The target was microsomal glutathione S-transferase 3, a small membrane enzyme. Its site consisted of a largely hydrophobic helical surface with a cluster of basic residues at one end.

Target sequence: MDVTIPSEYGYVLLVALAGTFVNQWHSLLTSSKRKKAQVPYPICYATDGEITPGTDKYVFNCAQRAHANYVESMPQFYVSMMISGLTHPQIAAGLGATYLVGRIVYAIGYVDPGKVSGKGRLQGSPFIYAAQIGLWGYAGHAVWRMIMG

Starting binder, a helical miniprotein of 92 residues: SRIKERLREAFLAFFEVMFEIIYEASQDDGDIDVDAVEERLDRISLALFLLMFAETEEQAERIIEEFNADIEALRRELREARERRERRERRQ

Predicted starting complex, target first:
């Protein structure tokens, strides 16, 4: 089966570009919390001092963990989205956008000191999971058809 | 087909639980077990993925059994968390 890139693939590329700015936003969030917690480079996670929920070092660790979680998940997100867009560009872009909104909500919830143990991240997790499942489904279908077809 | 119908039912159950997770996670005094919820979400997402590619009724039924167990466990956790929150609110 031959695959032609749909004209609407630009929506997928727009979301992919937005994902790079979301990554930069995570960096800025973590840098801000690092400065407030007075955690010097190259320390990744604060381990000394006041590291209980609500403290500056704890909030910095939450920001750092949210960023790491995003980066760790980027391969499955980008690969599944770019493949899904080959057959269903508008759906792939919509799921991708949902994923990115979920990531922002996840990070904001993670660093919220009013939600102990990073509980606020669950406000974003369902959007992330729903979008990723959808992207895997469309990508798997597209790949299967190309192999069998 | 019956596999497509089961898949649709599974997605509806997942979306219902998803909205309840968001609601309970948004409560200031909620006490959801975050690690347990994320663990269940990981298993549910894998089950939905496998169900999308199930080729036989037998494959689908095995996957659905695990999916339903995880969904019910999530519903239980969310219900219990809500009840604990409501008891605290009554005592205040």
């Amino acid at each position: 089966m031959d695959v032609t890139i749909p004209s609407e693939y630009g929506y997928v590329l727009l979301v992919a570009l937005a994902g790079t700015f979301v990554n930069q936003w995570h960096s800025l969030l973590t840098s801000s919390k690092r400065k407030k917690a007075q955690v010097p480079y190259p320390i990744c996670y604060a381990t000394d001092g006041e590291i209980t929920p609500g403290t500056d070092k704890y909030v910095f660790n939450c920001a750092q963990r949210a960023h790491a979680n995003y980066v760790e998940s980027m391969p499955q997100f980008y690969v599944s989205m770019m493949i899904s867009g080959l057959t269903h560009p508008q759906i792939a872009a919509g799921l991708g956008a949902t994923y990115l909104v979920g990531r922002i909500v996840y990070a904001i919830g993670y660093v919220d000191p009013g939600k102990v143990s990073g509980k606020g991240r669950l406000q974003g997790s369902p959007f992330i999971y729903a979008a990723q499942i959808g992207l895997w489904g469309y990508a798997g279908h597209a790949v299967w058809r190309m192999i069998m077809g | 087909s019956r596999i497509k119908e089961r898949l649709r039912e599974a997605f509806l159950a997942f979306f219902e639980v998803m909205f309840e997770i968001i609601y309970e996670a948004s409560q200031d005094d909620g006490d959801i077990d975050v690690d347990a919820v994320e663990e269940r979400l990981d298993r549910i997402s894998l089950a939905l993925f496998l169900l999308m590619f199930a080729e036989t009724e037998e494959q689908a039924e095995r996957i659905i059994e695990e999916f339903n167990a995880d969904i019910e466990a999530l519903r239980r956790e969310l219900r219990e968390a809500r009840e604990r929150r409501e008891r605290r609110e009554r005592r205040q």

The binder's first two helices lay against target Leu122, Pro126, Tyr129 and Ile133, and the loop between them reached target Lys115 and Lys119. All structures, and all judgments of whether binding rose, fell or held, were computed rather than measured.

## Mutant 1: L48I

The L48I mutant was expected to bind about as tightly as its parent, the starting design. Both leucine and isoleucine at this position in binder helix 2 rested against target Ile133, suggesting that the contact tolerated either branching pattern. The parent was kept.

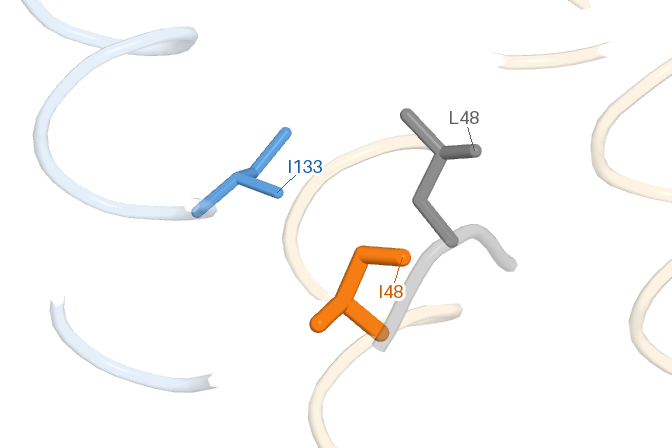
L48I beside target Ile133, with the old side chain in gray, the new one in orange and the target in blue. Here and below, any dashes link polar atoms that lie close in one sampled model; only those that persist from model to model count as bonds in the text.

## Mutant 2: I21W/D42W

As a result of I21W/D42W, much predicted affinity was lost. In the parent, Ile21 of helix 1 touched target Pro126, and Asp42 of helix 2 hydrogen-bonded to target Tyr129. The mutant could not be placed reliably and was discarded. Either bulky tryptophan might have crowded the interface.

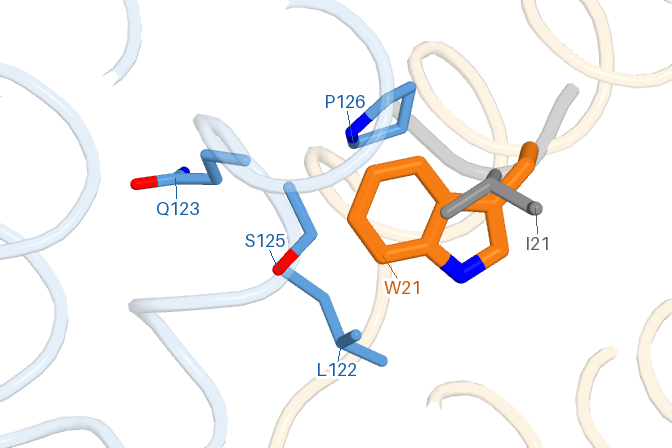
I21W overlaid on the parent's pose, near target Leu122, Gln123, Ser125 and Pro126.

## Mutant 3: V34A

For V34A, the computed effect was strongly favorable for binding. Alanine in binder helix 2 met target Lys119 and Leu122, just as valine had, so the contacts did not explain the gain. The smaller side chain may have let the helix settle more comfortably. This mutant became the parent.

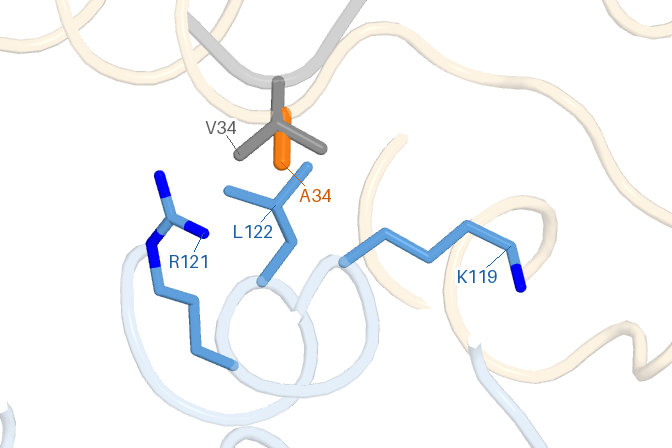
V34A with target Lys119, Arg121 and Leu122.

## Mutant 4: I32S/E38Q/F49Y

When the binder carried I32S/E38Q/F49Y, the complex was predicted to form far less readily. Binder loop residue Ile32 had leaned on target Lys119 and Leu122, whereas serine only grazed Lys119. In helix 2, binder Gln38 hydrogen-bonded to target Ser125 and Tyr129 but lacked glutamate's salt bridge to Arg121 and hydrogen bond to Tyr106. Binder Tyr49 preserved the contact with target Trp136. Lost charge and lost loop packing were both plausible causes, and the parent stayed.

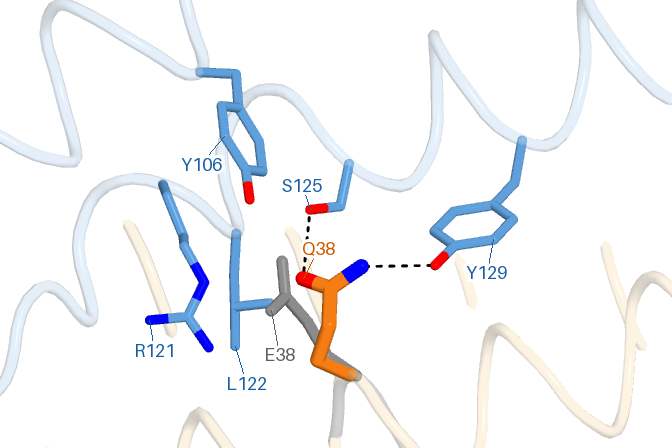
E38Q among target Tyr106, Arg121, Leu122, Ser125 and Tyr129.

## Mutant 5: I21L/A25M/I32L

The I21L/A25M/I32L mutant was expected to hold the target about as tightly as the parent. In binder helix 1, Leu21 kept target Pro126 but lost Leu122, while Met25 traded a backbone hydrogen bond to target Gln123 for packing. In the loop, Leu32 retained target Leu122 but not Lys119. These positions seemed to tolerate other hydrophobic residues, though opposing effects could have cancelled. None of the substitutions was adopted.

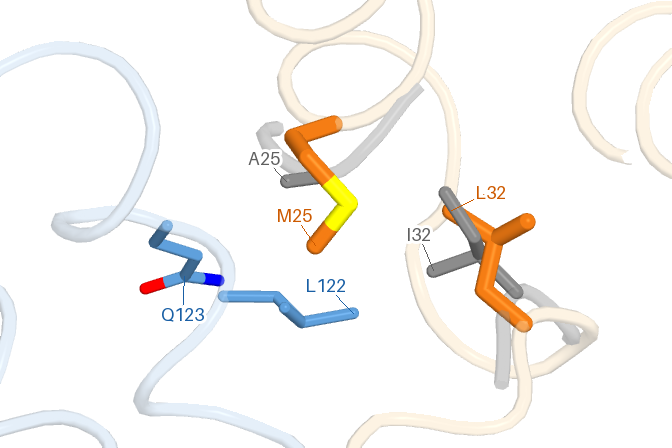
A25M and I32L near target Leu122 and Gln123, with the parent overlaid on the mutant's pose.

## Mutant 6: E38I/S45A/L48N

With E38I/S45A/L48N, predicted affinity fell sharply. No dependable pose emerged. All three substitutions lay in binder helix 2, where Glu38 had paired with target Arg121, Ser45 had touched target Tyr129 and Ile133, and Leu48 had also met Ile133. Removing the charge or putting an amide on a hydrophobic patch could each have hurt. The parent was retained.

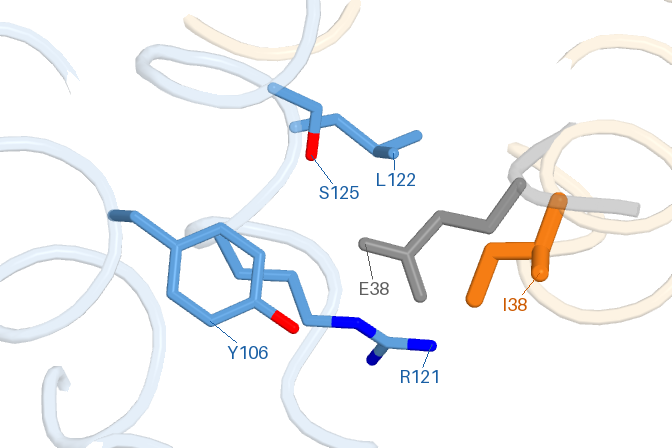
E38I overlaid on the parent's pose, with target Tyr106, Arg121, Leu122 and Ser125.

## Mutant 7: G30S/A47I

The modelled effect of G30S/A47I on binding was favorable. Binder Gly30 had only brushed target Lys119, but Ser30 made a backbone hydrogen bond to it, as did its loop neighbor Asp28. Position 47 in helix 2 had no persistent target contact before or after. A better-organized loop may have outweighed packing lost at target Ala130, Trp136 and Gly137, although neither substitution was tested alone. Both were carried forward.

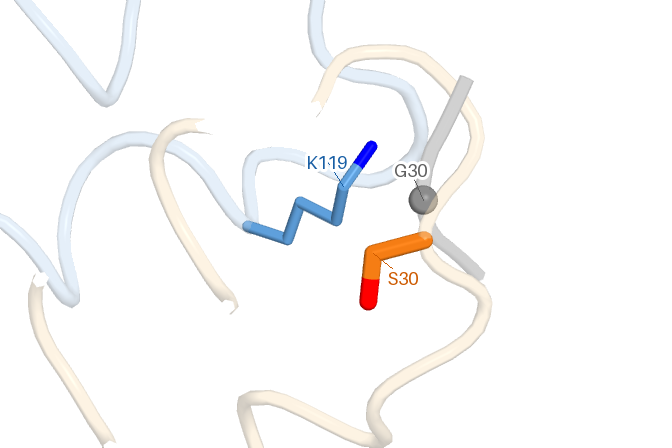
G30S beside target Lys119.

## Mutant 8: V37I/E38Y/S45L

Once the binder took on V37I/E38Y/S45L, the complex was predicted to form much less readily. In the parent's helix 2, Val37 touched target Leu122, Glu38 paired with target Arg121, and Ser45 skimmed target Tyr129, Ile133 and Trp136. The mutant had no trustworthy pose, perhaps because of the added bulk or the missing carboxylate, and was dropped.

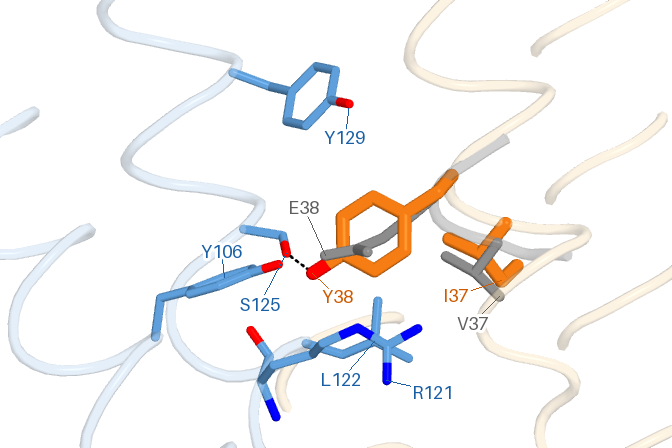
E38Y and V37I with target Tyr106, Arg121, Leu122, Ser125 and Tyr129.

## Mutant 9: F15Y/A34S/L41A

The F15Y/A34S/L41A mutant was expected to bind far more weakly than the parent. Binder Tyr15 in helix 1 gained a hydrogen bond to the backbone of target Ala130, and Ser34 added a backbone hydrogen bond to target Arg121. Ala41 in helix 2 still touched target Tyr129, with less hydrophobic surface to offer than leucine. Elsewhere, binder Phe14 lost target Ile133, and Ile21 lost target Leu122 and Pro126. The new contacts apparently could not repay the lost packing, and the parent stood.

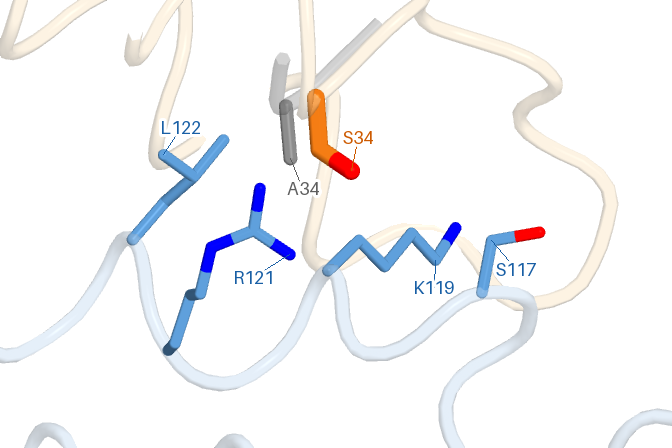
A34S with target Ser117, Lys119, Arg121 and Leu122.

## Mutant 10: S30Y

As a result of S30Y, predicted affinity was lost. The binder's new tyrosine lay against target Lys115 and Lys119 and hydrogen-bonded to the backbone of Lys119 and Gly120. However, binder Asp28 lost its backbone hydrogen bond to target Lys119, and Ile21 parted from target Leu122. The ring may have won its contacts by disturbing the loop. Serine was kept.

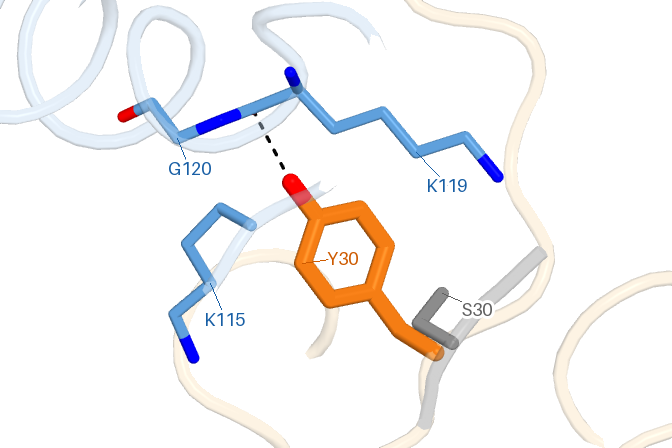
S30Y with target Lys115, Lys119 and Gly120.

## Mutant 11: A13E/Q27S/L48I

For A13E/Q27S/L48I, the computed effect was favorable for binding. Binder Ser27 made a backbone hydrogen bond to target Lys119, which glutamine had scarcely reached. Position 13 in helix 1 remained without steady target contact, and Ile48 stayed on target Ile133. Helix 1 contacts shifted, with binder Phe14 and Phe15 gaining target Tyr129 while Ile21 lost its packing. Since L48I alone had been neutral in an earlier parent, the loop change or an indirect effect of Glu13 seemed the likelier cause. All three entered the parent.

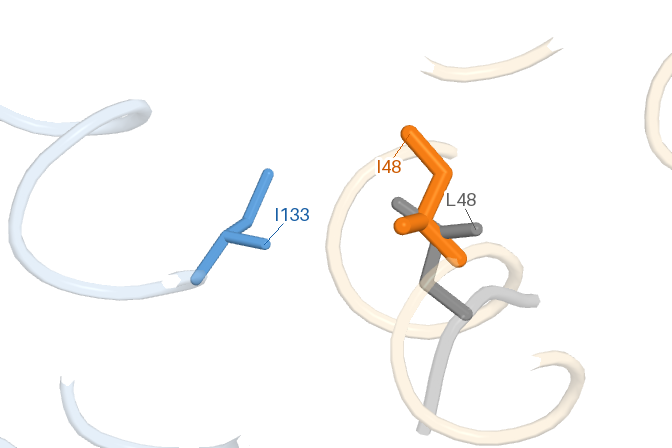
L48I next to target Ile133.

## Mutant 12: M18I/S26N/E77I

With M18I/S26N/E77I in the binder, the complex was predicted to form far less readily. Binder Met18 in helix 1 had spanned target Ser125, Pro126 and Tyr129, whereas isoleucine reached only Pro126. Binder Phe14 and Phe15 also lost Tyr129. Binder Asn26 added a hydrogen bond to target Gln123, and position 77 in helix 3 made no lasting contact either way. Losing methionine's long, flexible reach was a likely but unproven explanation. The mutant was set aside.

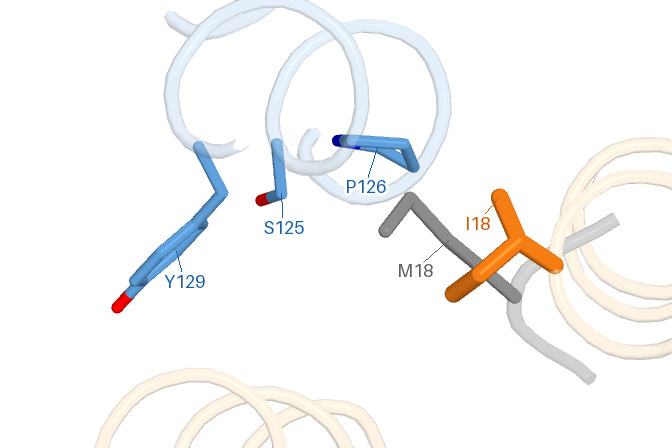
M18I with target Ser125, Pro126 and Tyr129.

## Mutant 13: S45A

The S45A mutant was expected to bind about as tightly as the parent. Alanine in binder helix 2 touched target Tyr129 and Ile133 as serine had, implying that the hydroxyl was dispensable. This also pointed toward the other substitutions as the trouble in mutant 6. Ser45 remained.

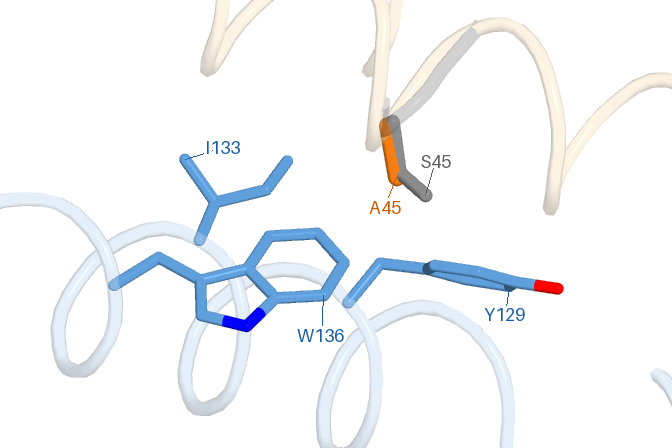
S45A with target Tyr129, Ile133 and Trp136.

## Mutant 14: S27N

Following S27N, predicted affinity was essentially neither gained nor lost. Asparagine preserved the binder loop's backbone hydrogen bond to target Lys119, so either short polar residue appeared to suit the position. The parent was unchanged.

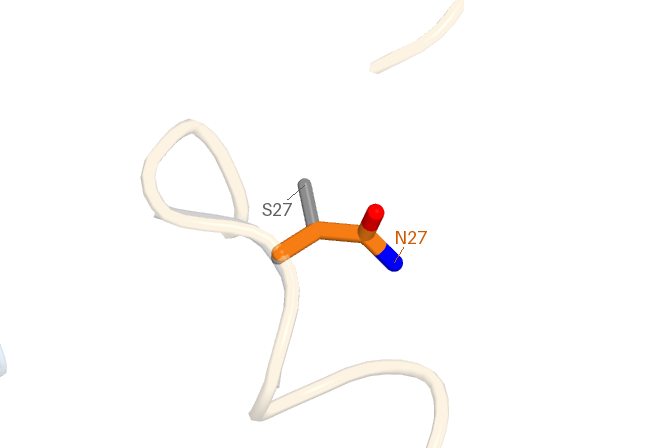
S27N, with no target residue near enough to be drawn.

## Mutant 15: F19I/D42K/F53Y

The modelled effect of F19I/D42K/F53Y was strongly unfavorable for binding. In the parent, Phe19 of helix 1 lay on target Pro126, while in helix 2 Asp42 hydrogen-bonded to target Tyr129 and Phe53 covered target Gly140. The mutant gave no reliable pose and was not kept. Charge reversal near a basic site was a reasonable suspect, but could not be separated from the other changes.

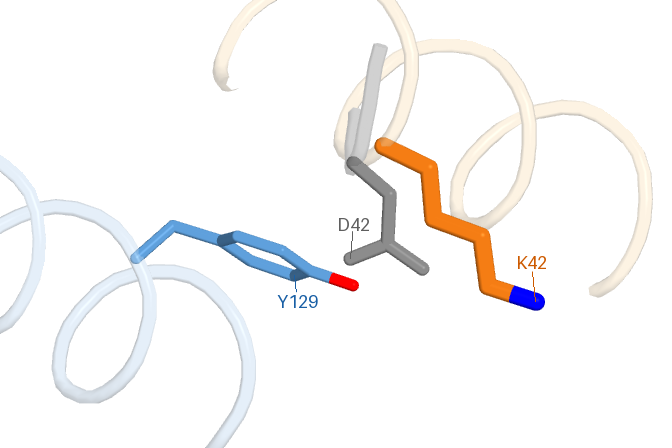
D42K beside target Tyr129.

## Final design and target preferences

The best design was mutant 11, which carried A13E/Q27S/G30S/V34A/A47I/L48I and was predicted to bind far better than the start.

Final sequence: SRIKERLREAFLEFFEVMFEIIYEASSDDSDIDADAVEERLDRISLIIFLLMFAETEEQAERIIEEFNADIEALRRELREARERRERRERRQ

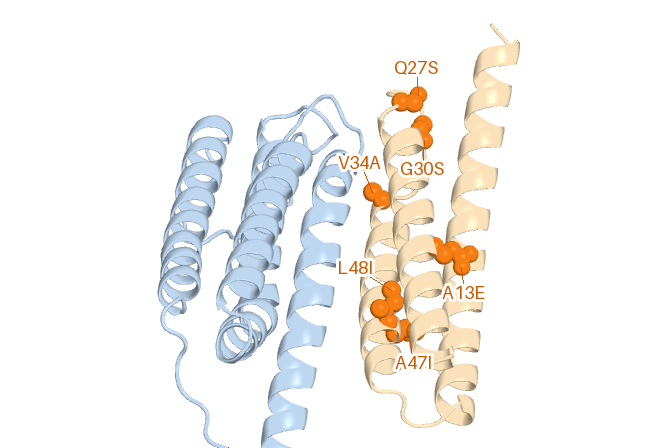
The final complex, with the target in pale blue, the binder in pale orange and side chains that differ from the start as orange spheres.

The predictions favored a hydrophobic binder face along the target surface from Leu122 to Gly140. Binder Phe11, Phe14, Phe15, Phe19, Ile22 and the long Met18 supplied it from helix 1, with Val37, Leu41, Phe49, Met52, Phe53 and leucine or isoleucine at 48 from helix 2. Small residues suited binder positions 34 and 45, and alanine at 34 was the only gain traced to a single substitution. In the loop, short polar residues at 27 and 30 accompanied backbone hydrogen bonds to target Lys119.

The favored models also kept binder Asp28 against target Lys115, Asp35 and Glu38 against target Arg121, and Asp42 against target Tyr129. Every mutant that replaced binder Glu38 or Asp42 fared far worse, as did those that shortened Met18 or Leu41, though each carried other substitutions too. The predictions therefore argued against removing those acids, placing a bulky ring at binder position 30, or giving up hydrophobic packing for extra hydrogen bonds.